Mutations in a nanobody against a phosphotransferase IIA component

Our target is the lichenan-specific phosphotransferase enzyme IIA component from the Terrabacteria group.

Target sequence: MAEEESMELISFGIVASAGQARSLAMEAIAQAREGDIEGARKTLEESREVGLQAHDEQTKLLSREASGDHVPVDVLLVHAQDHLMTSMLCQDLAEEIIALHERIAAK

Starting nanobody, numbered sequentially along the chain: QVQLVESGGGLVQPGGSLRLSCAASGFTFEYYWINWVRQPPGKGLEWVSGIFVGVNHITYADSVEGRFTIIRDNDKKMVYLQMTSLKTEDTAVYYCAREKPGSQFGSGRDFDVEGQGTQVTVSS

In silico complex, binder last:
Amino acid sequence: MAEEESMELISFGIVASAGQARSLAMEAIAQAREGDIEGARKTLEESREVGLQAHDEQTKLLSREASGDHVPVDVLLVHAQDHLMTSMLCQDLAEEIIALHERIAAK
Amino acid sequence: QVQLVESGGGLVQPGGSLRLSCAASGFTFEYYWINWVRQPPGKGLEWVSGIFVGVNHITYADSVEGRFTIIRDNDKKMVYLQMTSLKTEDTAVYYCAREKPGSQFGSGRDFDVEGQGTQVTVSS
């Protein structure tokens, strides 16, 4: 009972932090597209800071598993992990897209 | 642009009903806590209700539970507050607010985007 509710809240928190990180990465791309490269980099930095919260929750789960305290897995946790992985990829691509817009603007 | 816009306030008699609307734009709505907060005359802000939009996880203040219902419409990027059994104590300016990215999940205290507010007056 309490363990299931705790895992559900952990999963919700990962979805929120990872999703927010992705949302900020997309905002950074939009800023760069409009020529605001400095603003885009600041927004992407914020995205990475928010994403660290999701990563930290994942790290806690991995440490718990490694210590022999098995972490129960359900569809919500799997969904949360998908958001974490895709947000990290989105951040990496956003960095490259911002750099591309910077080069285009310099021409 | 990240924006929230409230509407639907008005004058209503005690025991009456009213539905407030909050239109969201410029961000990925599903990943955020969206909250209703209110400011009664001469008082500070009071949290009313919140929703984590993506999974429809909902919370209410004790003072409104059973009378108010928070509702999402993801297709329209809307959050509603359906108020029933209204009391004079519910008179306030009602604000729709987005929880700040990276804040403690569902804390109801740190907001980075608020609407302009909509006045609800419950009076005979």

Every structure and binding outcome here is a computer prediction, not a measurement.

We begin with F27R/S103T, a candidate expected to be a weaker binder than the starting design. Before the change, the nanobody's Phe27 only grazes target Ser23 and Glu27, and its Ser103 just reaches target Gln53. The mutant cannot be placed reliably on the target, and such light contacts don't tell us which mutation is responsible. The start remains the running best.

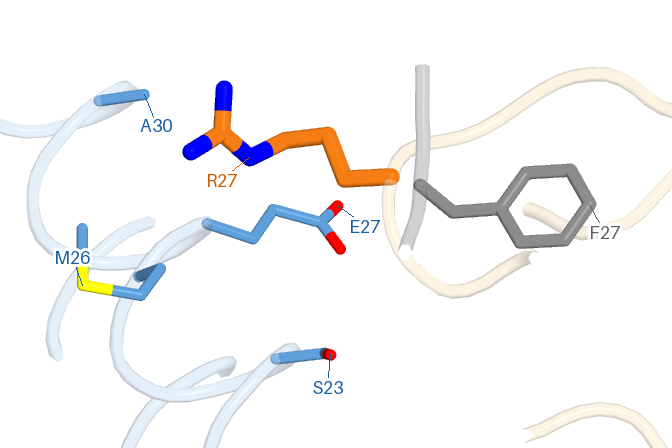
F27R near target Ser23, Met26, Glu27 and Ala30, with the old side chain gray, the new one orange and target residues blue. The close-ups each come from a single predicted structure, whose polar contacts are dashed; only those that persist from model to model count as bonds in the text.

The pair V55I/P101E is predicted to diminish binding. Binder Val55 rests against target Phe12, and binder Pro101 against target Gln20. Isoleucine adds a little bulk, while glutamate replaces a rigid ring with a flexible, charged chain. Either could be the cost, and we keep neither.

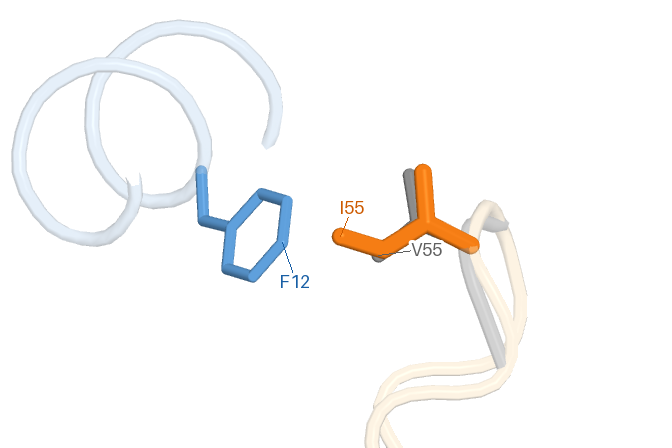
V55I beside target Phe12, overlaid on the earlier design's pose.

G102A gives a poorer predicted binder. The backbone of the nanobody's Gly102 hydrogen-bonds to target Gln20 and Gln53. Alanine's contacts are uncertain, but glycine allows backbone shapes that other residues resist, so even a methyl group may disturb those bonds.

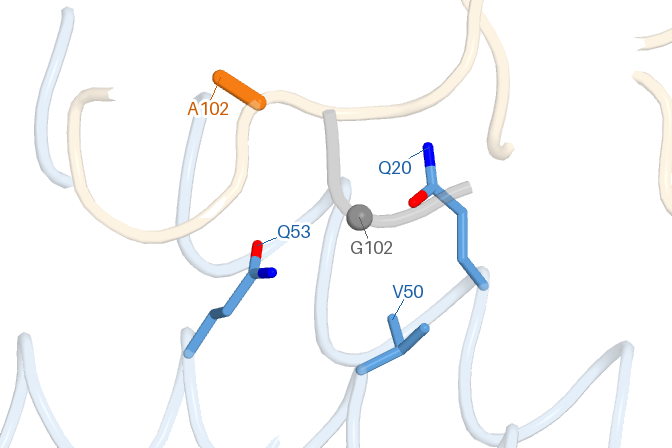
G102A on the earlier pose, with target Gln20, Val50 and Gln53.

Y31F is predicted to be harmless, though it brings no gain. Binder Tyr31 lies against target Gly19 and His83, and its backbone hydrogen-bonds to target Gln20. We have no dependable structure with phenylalanine, but the result suggests that the hydroxyl is dispensable in this design as long as the ring remains. Tyrosine stays.

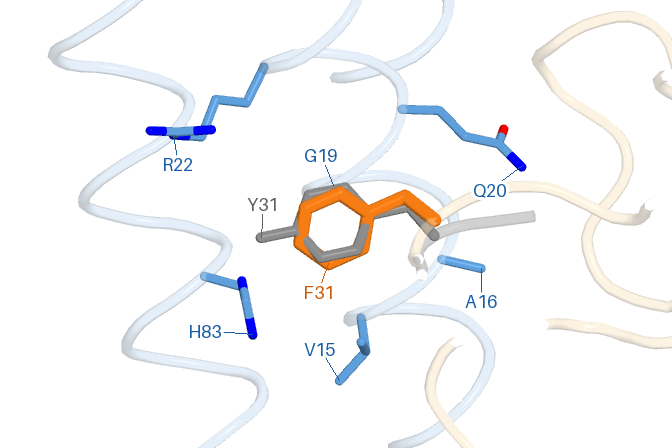
Y31F among target Gly19, Gln20 and His83.

Next door, Y32M is predicted to be harmful. Binder Tyr32 sits against target Gln20 and Ser23 and hydrogen-bonds to the serine. Methionine has neither the flat ring nor the hydroxyl, so it probably replaces those contacts poorly.

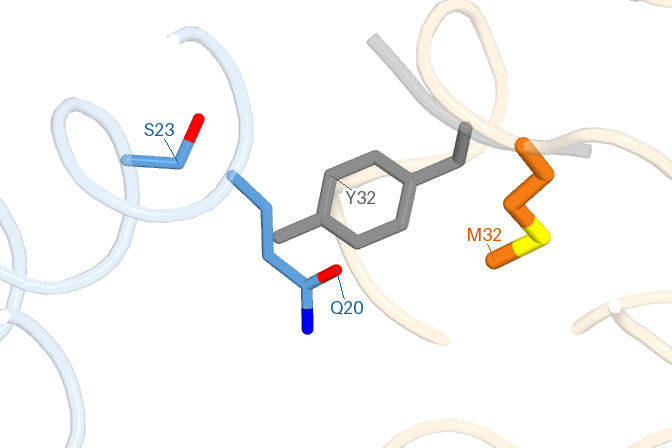
Y32M beside target Gln20 and Ser23.

Changing both tyrosines, with Y31H/Y32F, is predicted to diminish binding. Histidine offers a smaller, more polar ring to target Gly19 and His83, and phenylalanine cannot make the side-chain hydrogen bond to target Ser23. This candidate doesn't separate the two effects.

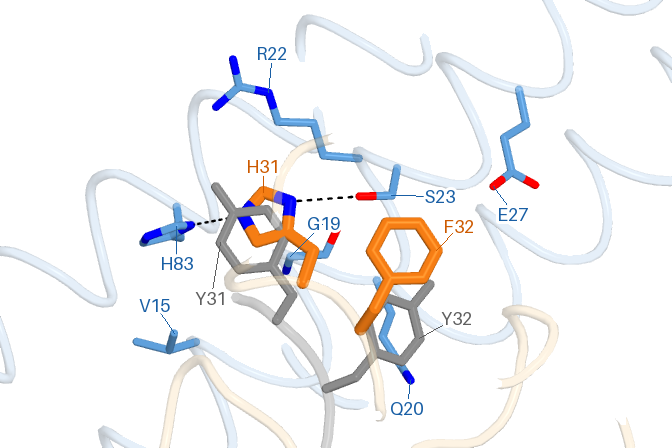
Y31H/Y32F with target Gly19, Gln20, Ser23 and His83.

With T28R, the nanobody is expected to be a weaker binder. Its Thr28 only brushes target Ser23, and where the arginine would settle is unclear. Target Arg22 is nearby, so repulsion between positive charges is one possible reason.

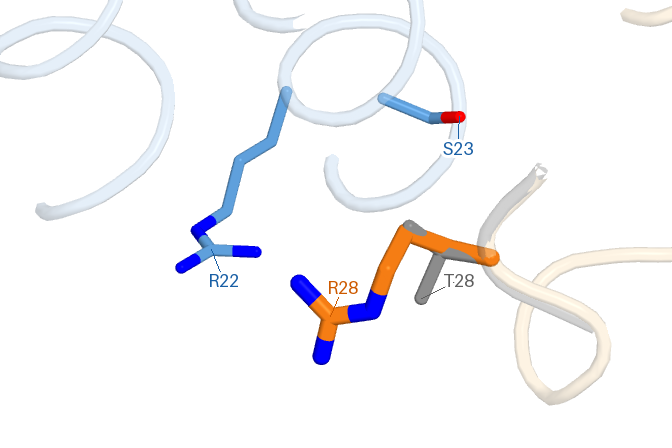
T28R on the earlier pose, near target Arg22 and Ser23.

P101T makes a poorer predicted binder. The nanobody's Pro101 both touches target Gln20 and restrains the backbone just before binder Gly102. Threonine may loosen that stretch of loop, although we lack a trustworthy structure to check.

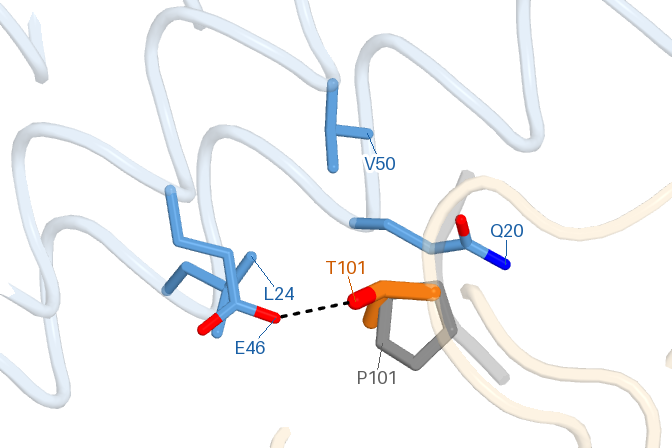
P101T with target Gln20, Leu24, Glu46 and Val50.

F52D is predicted to be harmful. Binder Phe52 covers target Val15 and Ala16, two nonpolar residues on a helix. Aspartate is short and charged, and would probably pay to shed its water there without finding a partner.

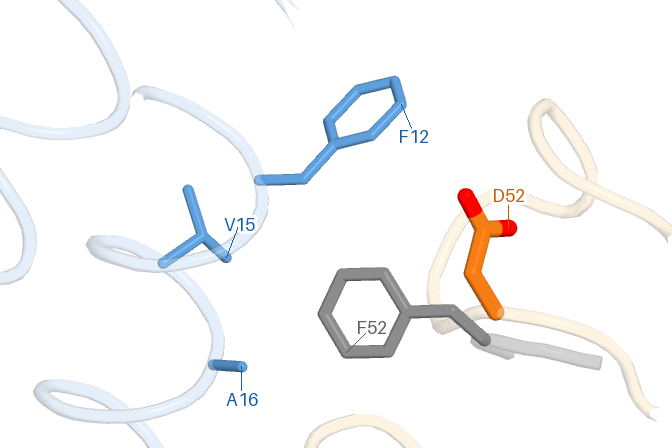
F52D on the earlier pose, facing target Phe12, Val15 and Ala16.

Back at binder position 31, Y31W is predicted to diminish binding. Tyrosine's single ring lies over target Gly19 and beside target His83, while tryptophan's placement is uncertain. Since phenylalanine is tolerated here, we can infer that size and shape matter, and that a double ring may be too bulky. The running best is still the starting design.

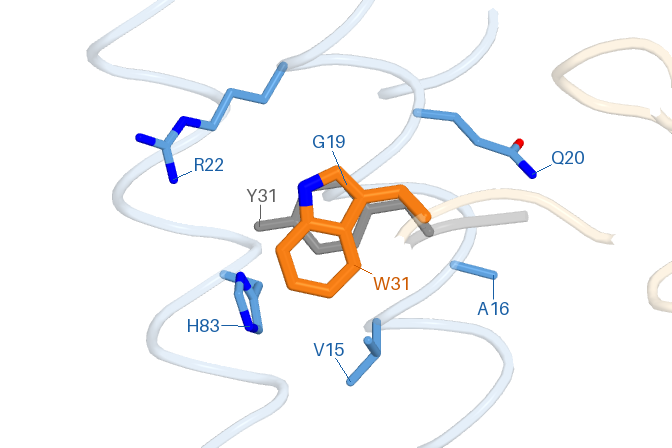
Y31W among target Gly19, Gln20, Arg22 and His83.

G54E is predicted to boost binding greatly. The nanobody's Gly54 has no lasting contact with the target, whereas glutamate reaches target His79, lies against it and forms a hydrogen bond. A carboxylate is a natural acceptor for a histidine NH, which plausibly explains much of the gain.

The interface shifts elsewhere too. Binder Trp33 now meets target Phe12, the backbone of binder Ser103 hydrogen-bonds to target Gln20, and binder Gln104 bonds to the backbone of target Gly13. Binder Phe105 gives up its contact with target Ala16. This candidate becomes the running best.

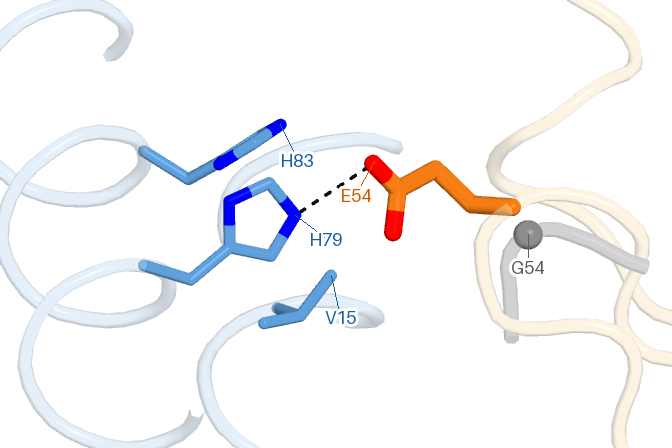
G54E with target Val15, His79 and His83.

On that background, Y31H gives a much poorer predicted binder. In the running best, binder Tyr31 nestles against target Gly19, Gln20 and His83, keeps its backbone bond to Gln20 and also hydrogen-bonds to His83. We can't say with confidence where histidine would sit, but its smaller, more polar ring probably covers less of this surface and may fall short of His83. Together with the phenylalanine and tryptophan results, this points to a preference for a single six-membered ring.

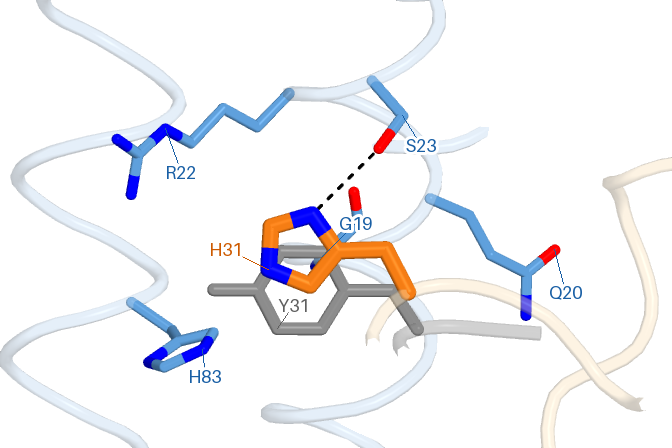
Y31H near target Gly19, Gln20, Ser23 and His83.

T28G is predicted to be helpful. In the running best, binder Thr28 leans on target Ser23 and hydrogen-bonds to it through the backbone. Glycine keeps the backbone bond but loses the packing, and binder Tyr32 loses its own hydrogen bond to that serine. These contacts don't explain the gain, though added backbone freedom might let the loop settle more comfortably. We carry Gly28 forward alongside Glu54.

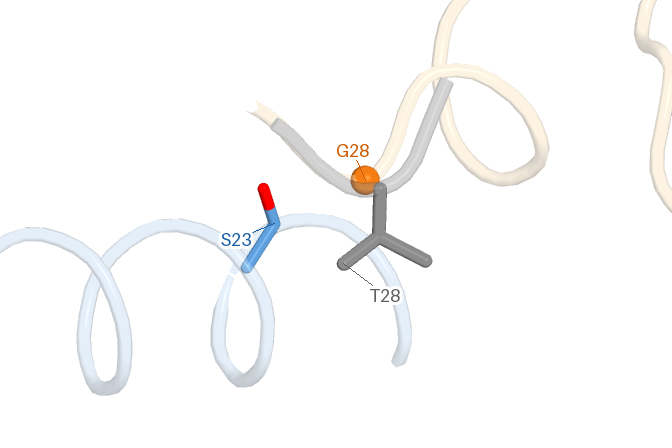
T28G beside target Ser23.

With P101E, this time on its own, the nanobody is expected to be a far weaker binder. Its Pro101 now rests on target Leu24, and no reliable arrangement emerges for the glutamate. A charge is a poor match for leucine, and nearby target Glu46 could repel it. Uncharged threonine also loses here, so proline's ring and rigidity probably matter in themselves. This mutation may also account for the loss with V55I/P101E, although the background differs. Proline stays.

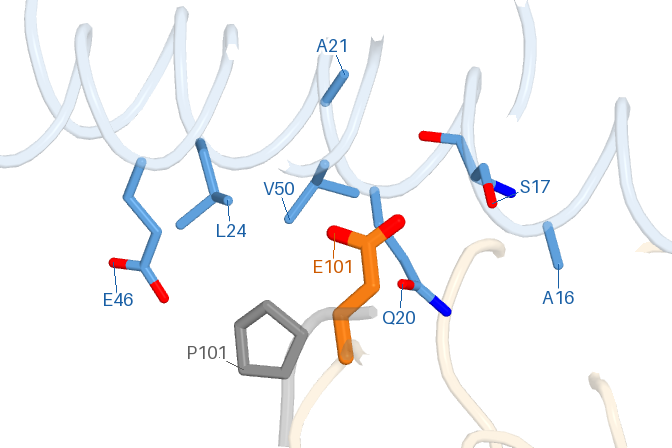
P101E on the earlier pose, with target Gln20, Leu24, Glu46 and Val50.

F52I leaves predicted binding essentially unchanged. In the running best, binder Phe52 spans target Phe12, Val15 and Ala16, while isoleucine only skims Ala16. Around it, binder Glu54 and Val55 pick up target Val15, and binder Gln104 meets target Ser17, but binder Trp33 and Phe105 both lose target Phe12. The gains and losses may roughly cancel. Set beside the aspartate result, this suggests that nonpolar character matters more here than an aromatic ring. The running best keeps Phe52.

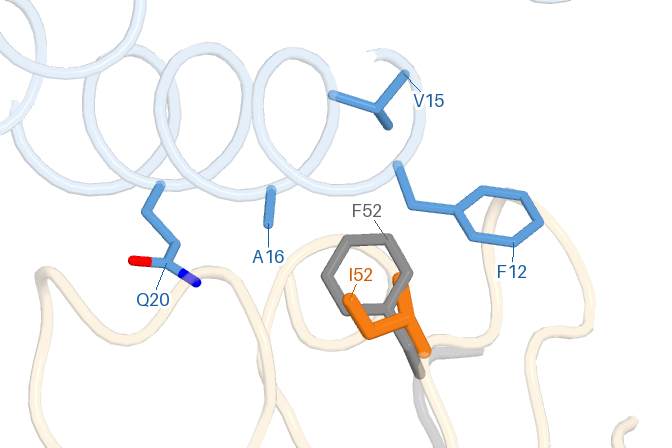
F52I facing target Phe12, Val15, Ala16 and Gln20.

The pair G28L/V55L gives a much better predicted binder. The nanobody's Leu28 retains the backbone hydrogen bond that glycine makes to target Ser23, and adds a side chain that lies along target Arg22 and Ser23. Where binder Val55 touches only target Phe12, Leu55 also reaches target Val15 and Leu76. Leucine can cover the hydrocarbon part of an arginine without adding charge, and at position 55 its extra length suits a wholly nonpolar patch. Both changes plausibly bury more surface, but since they come together we cannot divide the credit. We keep both.

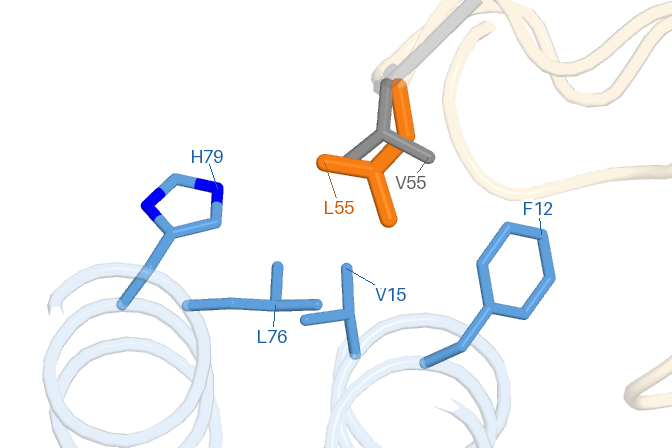
V55L among target Phe12, Val15, Leu76 and His79.

That candidate is the best of the series. It differs from the start by T28L/G54E/V55L and is expected to be a far stronger binder, with a confidently modelled interface.

Final nanobody sequence: QVQLVESGGGLVQPGGSLRLSCAASGFLFEYYWINWVRQPPGKGLEWVSGIFVELNHITYADSVEGRFTIIRDNDKKMVYLQMTSLKTEDTAVYYCAREKPGSQFGSGRDFDVEGQGTQVTVSS

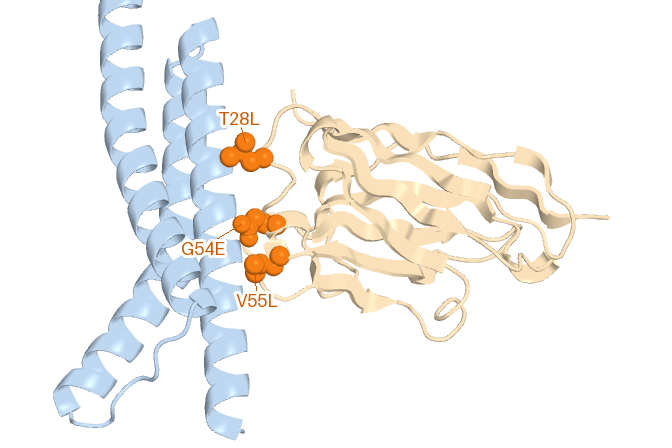
The whole final complex, with the target pale blue, the nanobody pale orange and the side chains that differ from the start as orange spheres.

So what does this target want from a binder? The predictions favor nonpolar cover for the helical surface around target Phe12, Val15, Ala16 and Leu76. Binder Trp33, Phe52, Leu55, His57 and Phe105 all gather on Phe12, and isoleucine is tolerated at position 52. At the edge of that patch, the predictions favor a glutamate at binder position 54 to hydrogen-bond with target His79, the clearest gain from any single mutation.

Farther along the target helix, they favor a six-membered aromatic ring at binder position 31, over target Gly19 and His83, and a tyrosine at position 32, against target Gln20 and Ser23. Binder position 28 contributes a backbone bond to target Ser23 and does best as leucine, at least in company with Leu55. In the long loop, they favor keeping binder Pro101 and Gly102, which lead into a run of hydrogen bonds from binder residues 102 to 104 to target Gly13, Ser17, Gln20 and Gln53.

The changes to avoid, as far as these predictions go, are arginine at binder position 28, a larger or smaller ring at 31, methionine at 32, aspartate at 52, and the loss of the proline and glycine at 101 and 102.